# Substitutions at a nanobody interface with a bacterial ChrR cupin-like domain protein

The surface that the nanobody covers on this bacterial ChrR cupin-like domain protein is made of loops. They present an acidic side chain, exposed backbone groups, and nonpolar patches of proline, methionine, valine and tyrosine.

Target sequence: MTSQKEHKEFHSVDMDDEGWHSPPGYPLEIEQKILAGSLDENHMTGNRTRLLRFKPGAYTTMPFVHDYWEEVYLISGDLVVGGADDAQRASSFSSNTYACRPPGVYHGPFRSETGCLLLEFHYYSGPPAL

Starting nanobody: QVQLVESGGGVVQPGRSLRLSCAASGFTGSISSMGWYRQAPGKQRELVARIWLPGGITNYADSVKGRFTISRDNSKNTMYLQMNSLKPEDTAVYYCAALVRLSPTTVEYHWGQGTQVTVSS

Predicted starting complex, target first:
Amino acid sequence: MTSQKEHKEFHSVDMDDEGWHSPPGYPLEIEQKILAGSLDENHMTGNRTRLLRFKPGAYTTMPFVHDYWEEVYLISGDLVVGGADDAQRASSFSSNTYACRPPGVYHGPFRSETGCLLLEFHYYSGPPAL
Amino acid sequence: QVQLVESGGGVVQPGRSLRLSCAASGFTGSISSMGWYRQAPGKQRELVARIWLPGGITNYADSVKGRFTISRDNSKNTMYLQMNSLKPEDTAVYYCAALVRLSPTTVEYHWGQGTQVTVSS
Repeated sequence: MTSQKEHKEFHSVDMDDEGWHSPPGYPLEIEQKILAGSLDENHMTGNRTRLLRFKPGAYTTMPFVHDYWEEVYLISGDLVVGGADDAQRASSFSSNTYACRPPGVYHGPFRSETGCLLLEFHYYSGPPAL
Repeated sequence: QVQLVESGGGVVQPGRSLRLSCAASGFTGSISSMGWYRQAPGKQRELVARIWLPGGITNYADSVKGRFTISRDNSKNTMYLQMNSLKPEDTAVYYCAALVRLSPTTVEYHWGQGTQVTVSS
């Protein structure tokens, strides 16, 4: 197993470098920057810490689901969840908002009017059953 | 207790097809996903294909996209893997798996016993 995080002390994160890329399945207006680690979804191992950034007006159209744990902290901006076809079903959130999602929990779709920045932790808990 | 029983494995020549089946029974919770994993000798078990419930989102390993298709028959509580254009590197034991939600805070994977697929000339 080689998906361990490296030791990193305090350091500045360059928010404007070439380390931002759209993750697979995301629109170009939503980008990630990996801070530490990685996932191996095929083998259900690893852990990943990333920033996820929505440009103003960015949105997704379908909900997400995955087999790893996900924790999300909304650092700044706004995030609207749900309500793709009925705005009254949408929930709006701002800075200092947190989510913890076990495997298999559907979430989203998402949009951000002003843009937002999220800190996300992804991990597999324990070895897979054989 | 959840039980998953695979069938349909065998020995075939490259380029041929097989269809695997997985019958599921004994649920005490809701199934979040069903899927197929495989393990070749000396390698770790890896995802082949998965279908998420109830929305039907599917995931495929890059190595099988366009060749393998996962499907489900809700009336028979059975999941299938259609494997076309088989290659020697597809040789492995194939396991059916289900991710079961037992409570708001508890999820578990359940595994079948495996079925051997061998692709050789």

All structures and effects on binding described here are computed, so they are plausible estimates rather than measurements. Residues are numbered sequentially along each chain, without an antibody numbering scheme. Each candidate is made from, and compared with, the best design so far, called the parent.

## CDR2 and the target's Asp67

Candidate 1, R50L in CDR2, gives a predicted loss. The binder's Arg50 packs against target Asp67 and forms a salt bridge with it, whereas the leucine variant cannot be placed reliably on the target. Leucine has no charge to pair with the carboxylate, which probably explains the loss.

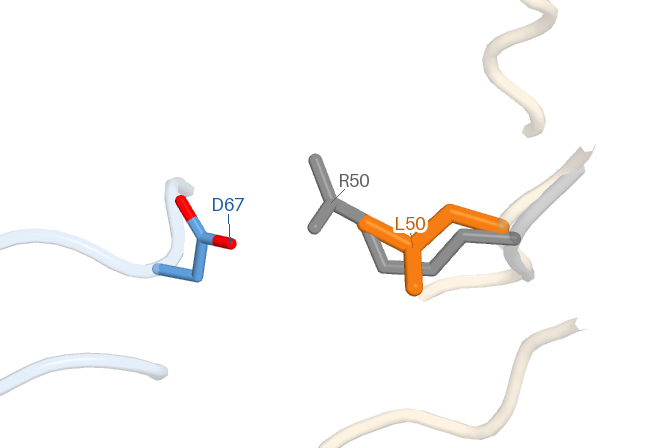
R50L is overlaid on the parent's pose, with the old side chain in gray, the new one in orange and target Asp67 in blue. Each close-up shows one of several predicted models, with close polar atoms joined by dashes; some don't hold up in repeat predictions, and the text doesn't count them.

Candidate 2, R50K+V107I, is predicted to be beneficial and becomes the parent. Lys50 keeps the salt bridge to target Asp67 without arginine's packing. In CDR3, Ile107 only grazes target Pro103, against which valine packs, and the binder's Arg101 loses its hydrogen bond to that proline's backbone. These contacts do not explain the gain, and neither substitution can be credited alone.

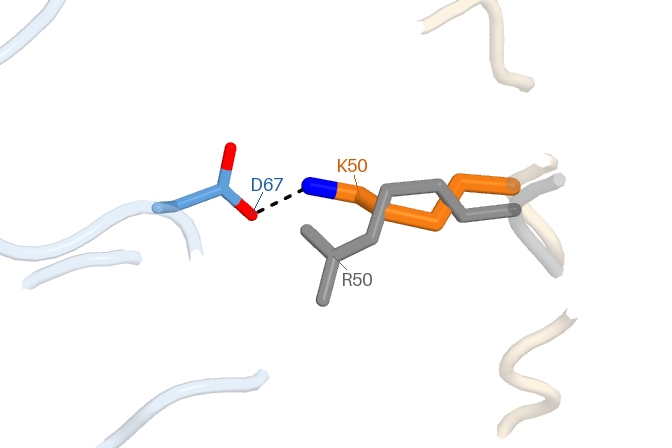
R50K is shown beside target Asp67.

Candidate 3, K50R+L53I+P54V+G56L, is expected to be a weaker binder. Arg50 regains packing with target Asp67, and Val54 adds a backbone hydrogen bond to target Tyr106. However, binder positions 53 and 55 lose their backbone bonds to that tyrosine, Leu56 finds no lasting contact, and the binder's Tyr109 loses its bond to the Asp67 backbone. The combined changes may distort CDR2.

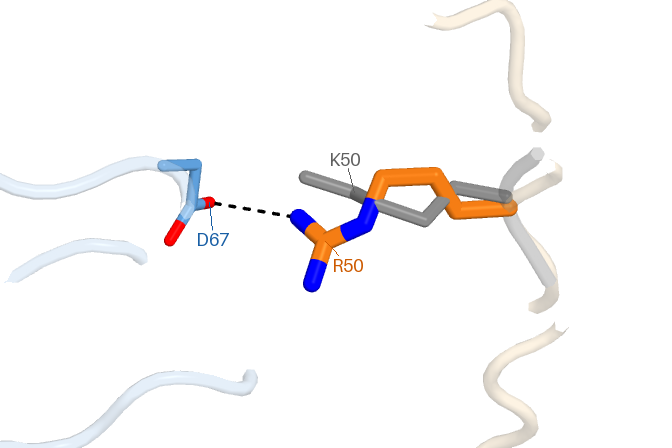
K50R is shown next to target Asp67.

## CDR1, CDR2 and the target loop around Gly104

Candidate 4, G29A+L53I, is predicted to be deleterious. Position 29 in CDR1 has no stable target contact with either residue. Ile53 lacks leucine's backbone hydrogen bond to target Tyr106, and neighboring Pro54 stops packing on that ring, although CDR3 gains some contacts. Isoleucine branches close to the backbone and may fit this turn poorly, but an effect of Ala29 cannot be excluded.

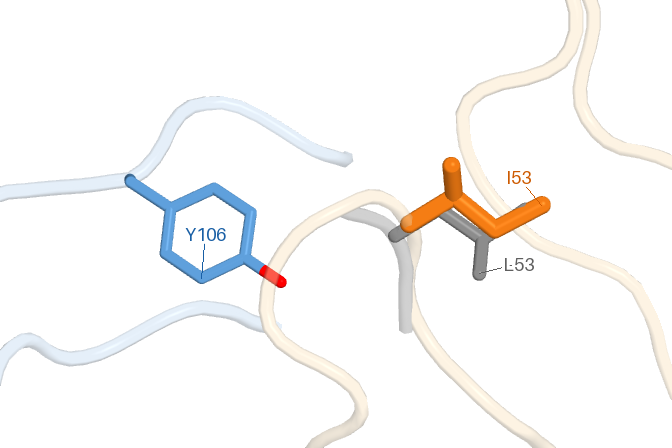
L53I is shown with target Tyr106.

Candidate 5, S32Y in CDR1, brings a predicted loss. Tyrosine rests against target Gly104, which serine only brushes, but the binder's Leu53 and Tyr109 lose hydrogen bonds to target Tyr106 and the Asp67 backbone, respectively. The larger ring may win its local contact by displacing nearby loops.

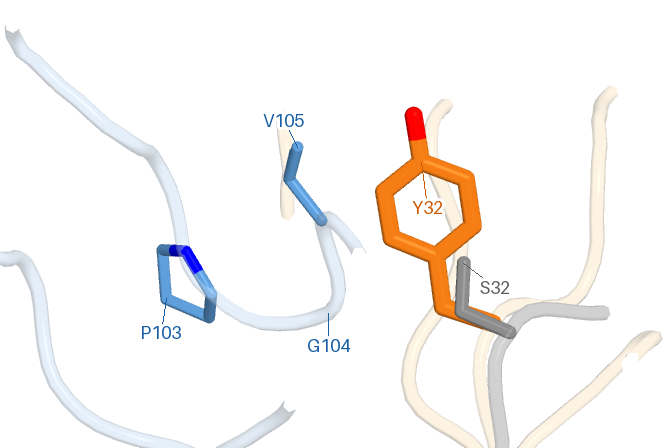
S32Y is shown with target Pro103, Gly104 and Val105.

For candidate 6, L53F+L99I, the predicted loss is large. In the parent, the Leu53 backbone bonds to target Tyr106, and Leu99 in CDR3 lies against target Pro103. The variant has no dependable binding geometry. Both substitutions preserve hydrophobicity, which suggests that shape matters at one or both sites.

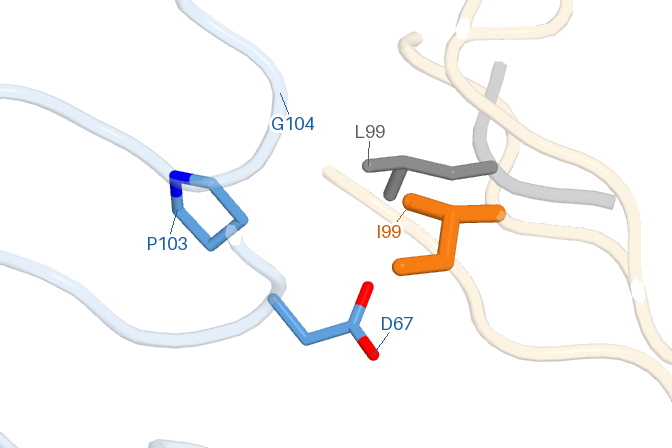
L99I is shown among target Asp67, Pro103 and Gly104.

## Binder Trp52 and its surroundings

Candidate 7, W52F+P54L, is expected to be a much weaker binder. The parent's Trp52 bridges two target loops, touching Val65, His66, Asp67 and Gly104, while its Pro54 sits against target Tyr106. The variant's placement is uncertain, perhaps because a smaller ring and a more flexible backbone together unsettle CDR2.

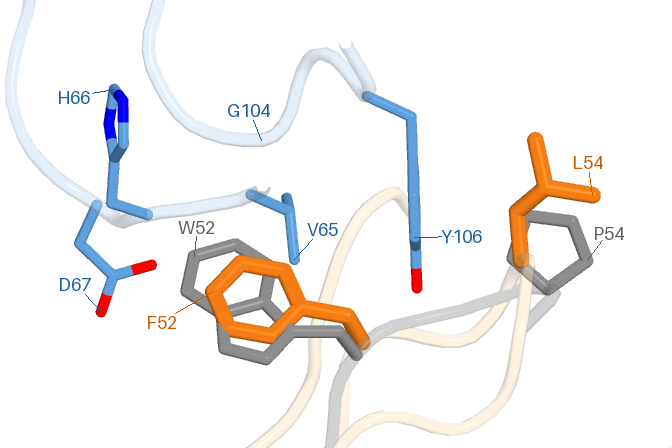
W52F+P54L is shown with target Val65, His66, Asp67, Gly104 and Tyr106.

Candidate 8, W52I+R101L, is predicted to be strongly deleterious, and no reliable complex emerges. In the parent, Arg101 of CDR3 only skims target Pro102, Pro103 and Val105. Removing the broad aromatic face of Trp52 therefore seems the likelier cause, although the pair does not isolate it.

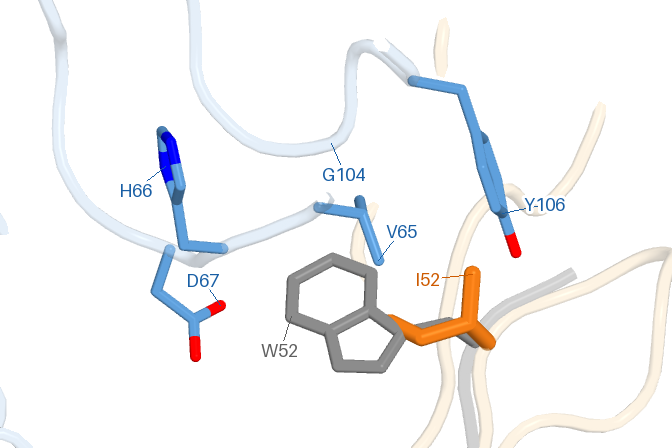
W52I is overlaid on the parent's pose beside target Val65, His66, Asp67, Gly104 and Tyr106.

Candidate 9, W52F+L53I, gives a predicted loss. Phe52 still covers target Val65, His66 and Asp67, but packs against Tyr106 in place of Gly104. Ile53 again lacks the backbone bond to target Tyr106. New packing by the binder's Ile57 on target Val65 and Tyr106 apparently does not compensate.

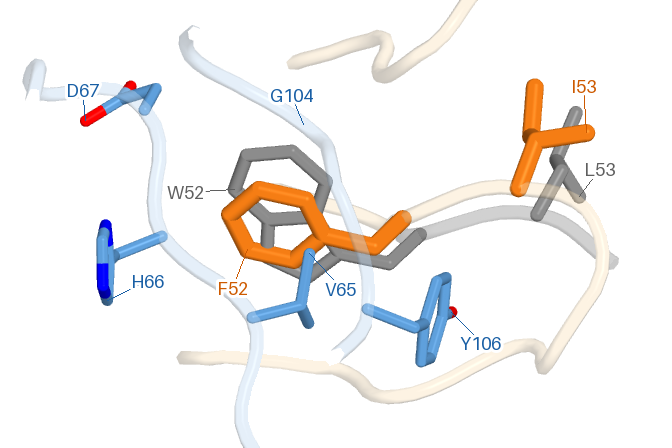
W52F+L53I is shown against target Val65, His66, Asp67, Gly104 and Tyr106.

With candidate 10, W52Y+L99W, a large loss is predicted. Tyrosine offers a smaller, more polar ring where Trp52 spans the target loops, and tryptophan adds bulk where Leu99 meets target Pro103. Either could spoil the fit, but the modelled complex is too uncertain to show how.

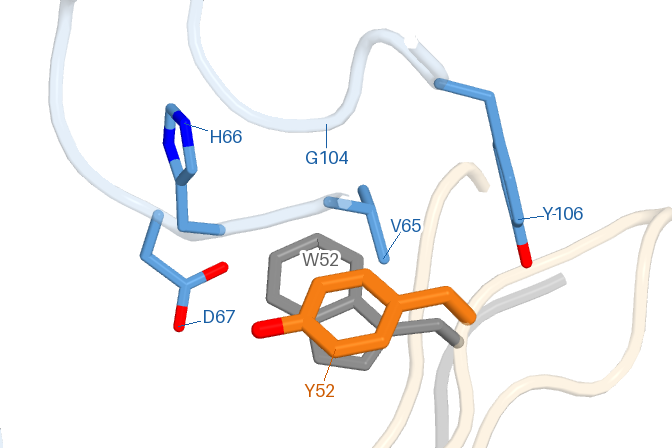
W52Y is shown with target Val65, His66, Asp67, Gly104 and Tyr106.

Candidate 11, K50A+L53Y+G56A+Y109L, is expected to bind far more weakly. It removes the charge of Lys50 and the hydroxyl of Tyr109, residues that both bond to target Asp67 in the parent. It also alters the CDR2 turn beside target Tyr106. No trustworthy pose results, plausibly in part because the aspartate loses its polar partners.

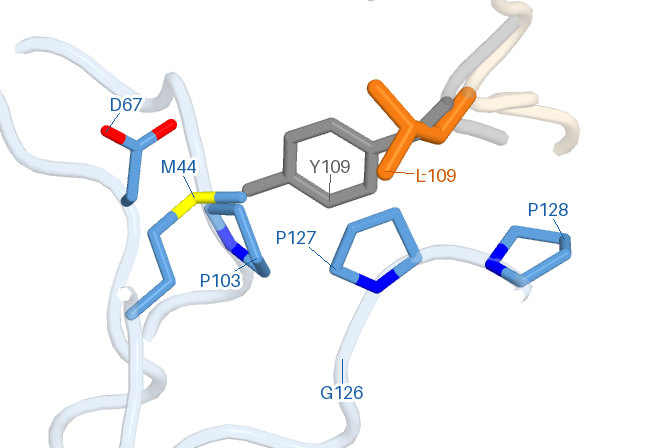
Y109L is overlaid on the parent's pose near target Met44, Asp67, Pro103 and Gly126 to Pro128.

## The CDR2 tip and the target's Pro63 and Tyr106

Candidate 12, G55L, yields a predicted gain and is carried forward. Position 55 keeps its backbone hydrogen bond to target Tyr106, and the new side chain packs against both that ring and target Pro63. Covering this nonpolar patch, which glycine cannot do, likely outweighs the lost packing of framework Tyr95 and Trp111 on target Leu130 and Met44. The binder's Ile107 also settles against target Pro103.

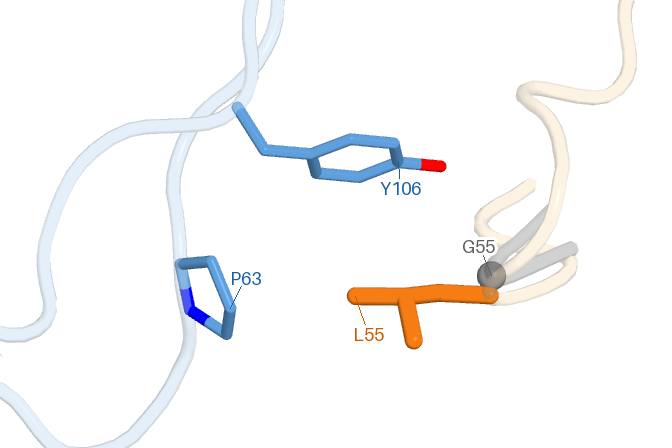
G55L is shown with target Pro63 and Tyr106.

Candidate 13, L55F+I57L, is predicted to be deleterious. Phe55 stays against target Tyr106 but loses the backbone bond to it and the contact with target Pro63. Leu57 packs on Tyr106, which isoleucine touches only lightly. A flat ring may suit position 55 less well than leucine, although the two substitutions are not separated.

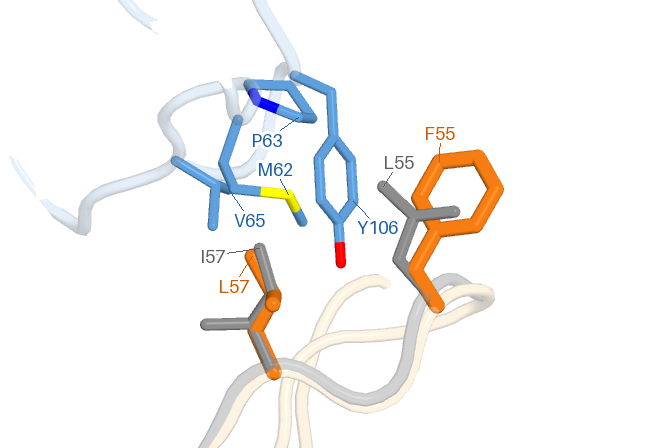
L55F+I57L is shown with target Met62, Pro63, Val65 and Tyr106.

## CDR3 and the target's Pro102 to Val105

Candidate 14, P54L+R101M+T105D+I107P, is expected to be a stronger binder and becomes the parent. Met101 packs against target Pro103 and Gly104, on a loop that arginine merely skims. Pro107 maintains contact with target Pro102 and Pro103, and Asp105 just reaches Pro102. Leu54 keeps the packing on target Tyr106 and adds a backbone hydrogen bond to it, while binder residues 52, 53 and 55 lose theirs. The binder's Ser32 gains a bond to the backbone of target Gly104. Nonpolar side chains plausibly suit this proline-rich loop, but no single substitution can claim the gain.

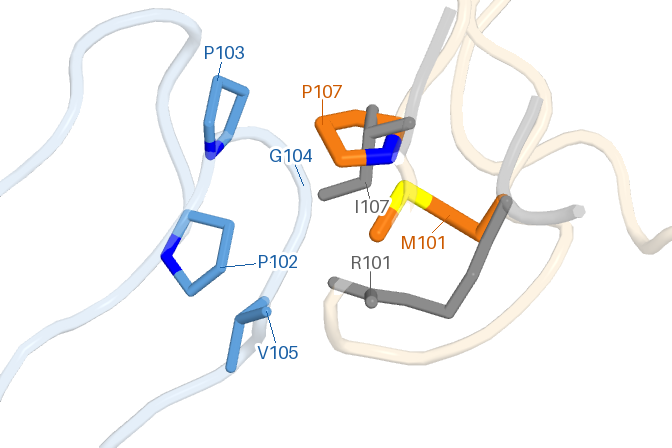
R101M+I107P is shown with target Pro102, Pro103, Gly104 and Val105.

Candidate 15, L54P+M101Q+D105T+P107V, produces a large predicted loss. Gln101 makes only glancing contact with target Pro103, and Val107 packs on Pro103 but not Pro102. The binder's Ser32 loses its bond to target Gly104. The earlier CDR2 backbone bonds to target Tyr106 return, evidently without making up the difference.

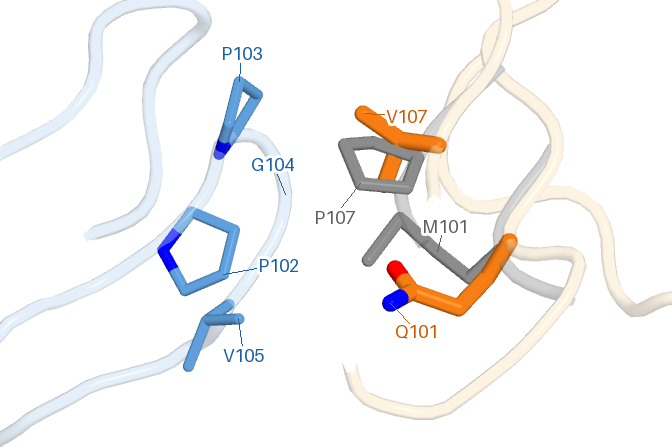
M101Q+P107V is shown beside target Pro102 to Val105.

Candidate 16, M101Q+P107V, is predicted to be strongly deleterious. Gln101 has no persistent target contact, Val107 packs only on target Pro103, and the bond from Ser32 to target Gly104 is again missing. Because the binder retains Leu54 and Asp105, this candidate points to Met101, Pro107 or both as important. Glutamine is close to methionine in size but polar, and valine lacks proline's backbone constraint.

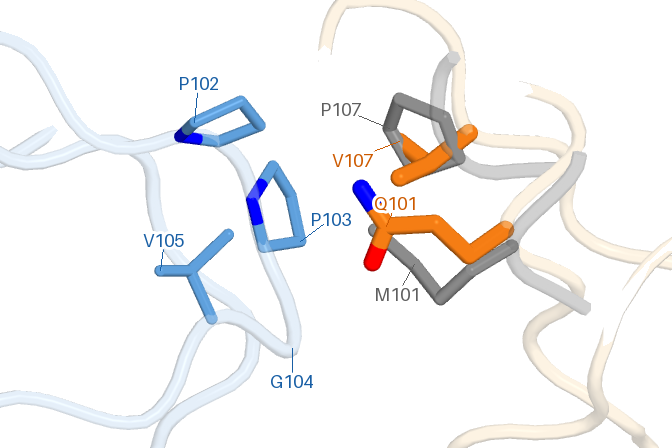
M101Q+P107V is shown with target Pro102, Pro103, Gly104 and Val105.

Candidate 17, S32N+L53S+M101A+P107N, is expected to be a much weaker binder. It replaces the side chains of Met101 and Pro107, which cover target Pro102 to Gly104, with a small one and a polar one. It also changes the serine bonded to target Gly104 and the leucine near target Tyr106. Lost nonpolar packing is a reasonable explanation, but the variant cannot be positioned well enough to check it.

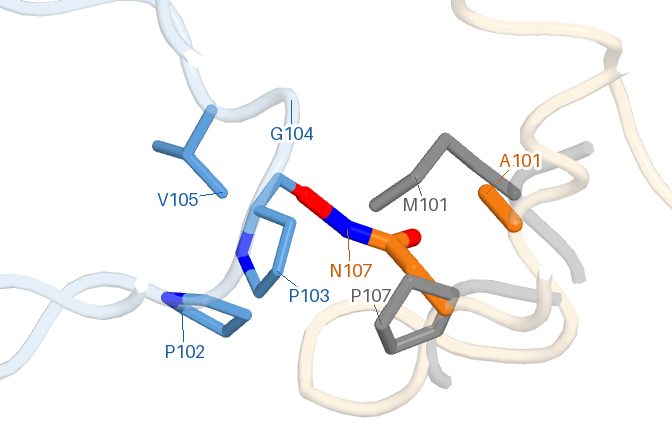
M101A+P107N is shown near target Pro102 to Val105.

## The interface as a whole

The best design is candidate 14, which differs from the start by R50K+P54L+G55L+R101M+T105D+V107P. It represents a large predicted gain over the starting nanobody, and its interface is modelled with moderate confidence.

Final sequence: QVQLVESGGGVVQPGRSLRLSCAASGFTGSISSMGWYRQAPGKQRELVAKIWLLLGITNYADSVKGRFTISRDNSKNTMYLQMNSLKPEDTAVYYCAALVMLSPDTPEYHWGQGTQVTVSS

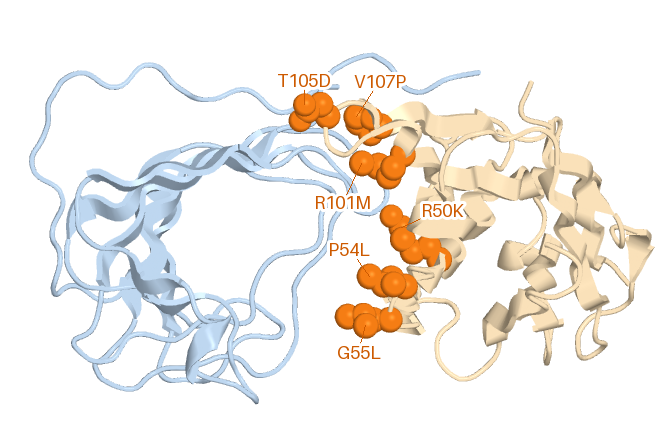
The final complex is shown with the target in pale blue, the binder in pale orange and the side chains that differ from the start as orange spheres.

The predictions favor a binder that gives target Asp67 polar partners and covers the surrounding loops with closely fitted nonpolar side chains. The aspartate is served by a positive charge at binder position 50, lysine in the best design, and by hydrogen bonds from Tyr109. In CDR2, Trp52 spans two target loops, Leu54 packs on and bonds to target Tyr106, and Leu55, the only gain isolated by a single substitution, covers target Pro63 and Tyr106. In CDR3, Leu99, Met101 and Pro107 cover target Pro102 to Gly104, while the small Ser32 of CDR1 bonds to that loop's backbone. Framework residues, including Tyr37, Arg45, Leu47 and Trp111, meet target Asn42 to Met44 and the target's C terminus, but their preferences are untested.

The predictions disfavor removing the charge at binder position 50 or placing a bulky ring at 32. They also disfavor combinations that replace Trp52, Leu53 or Leu99, put phenylalanine at 55, or exchange Met101 and Pro107 together, although the share of each substitution in those losses remains unresolved.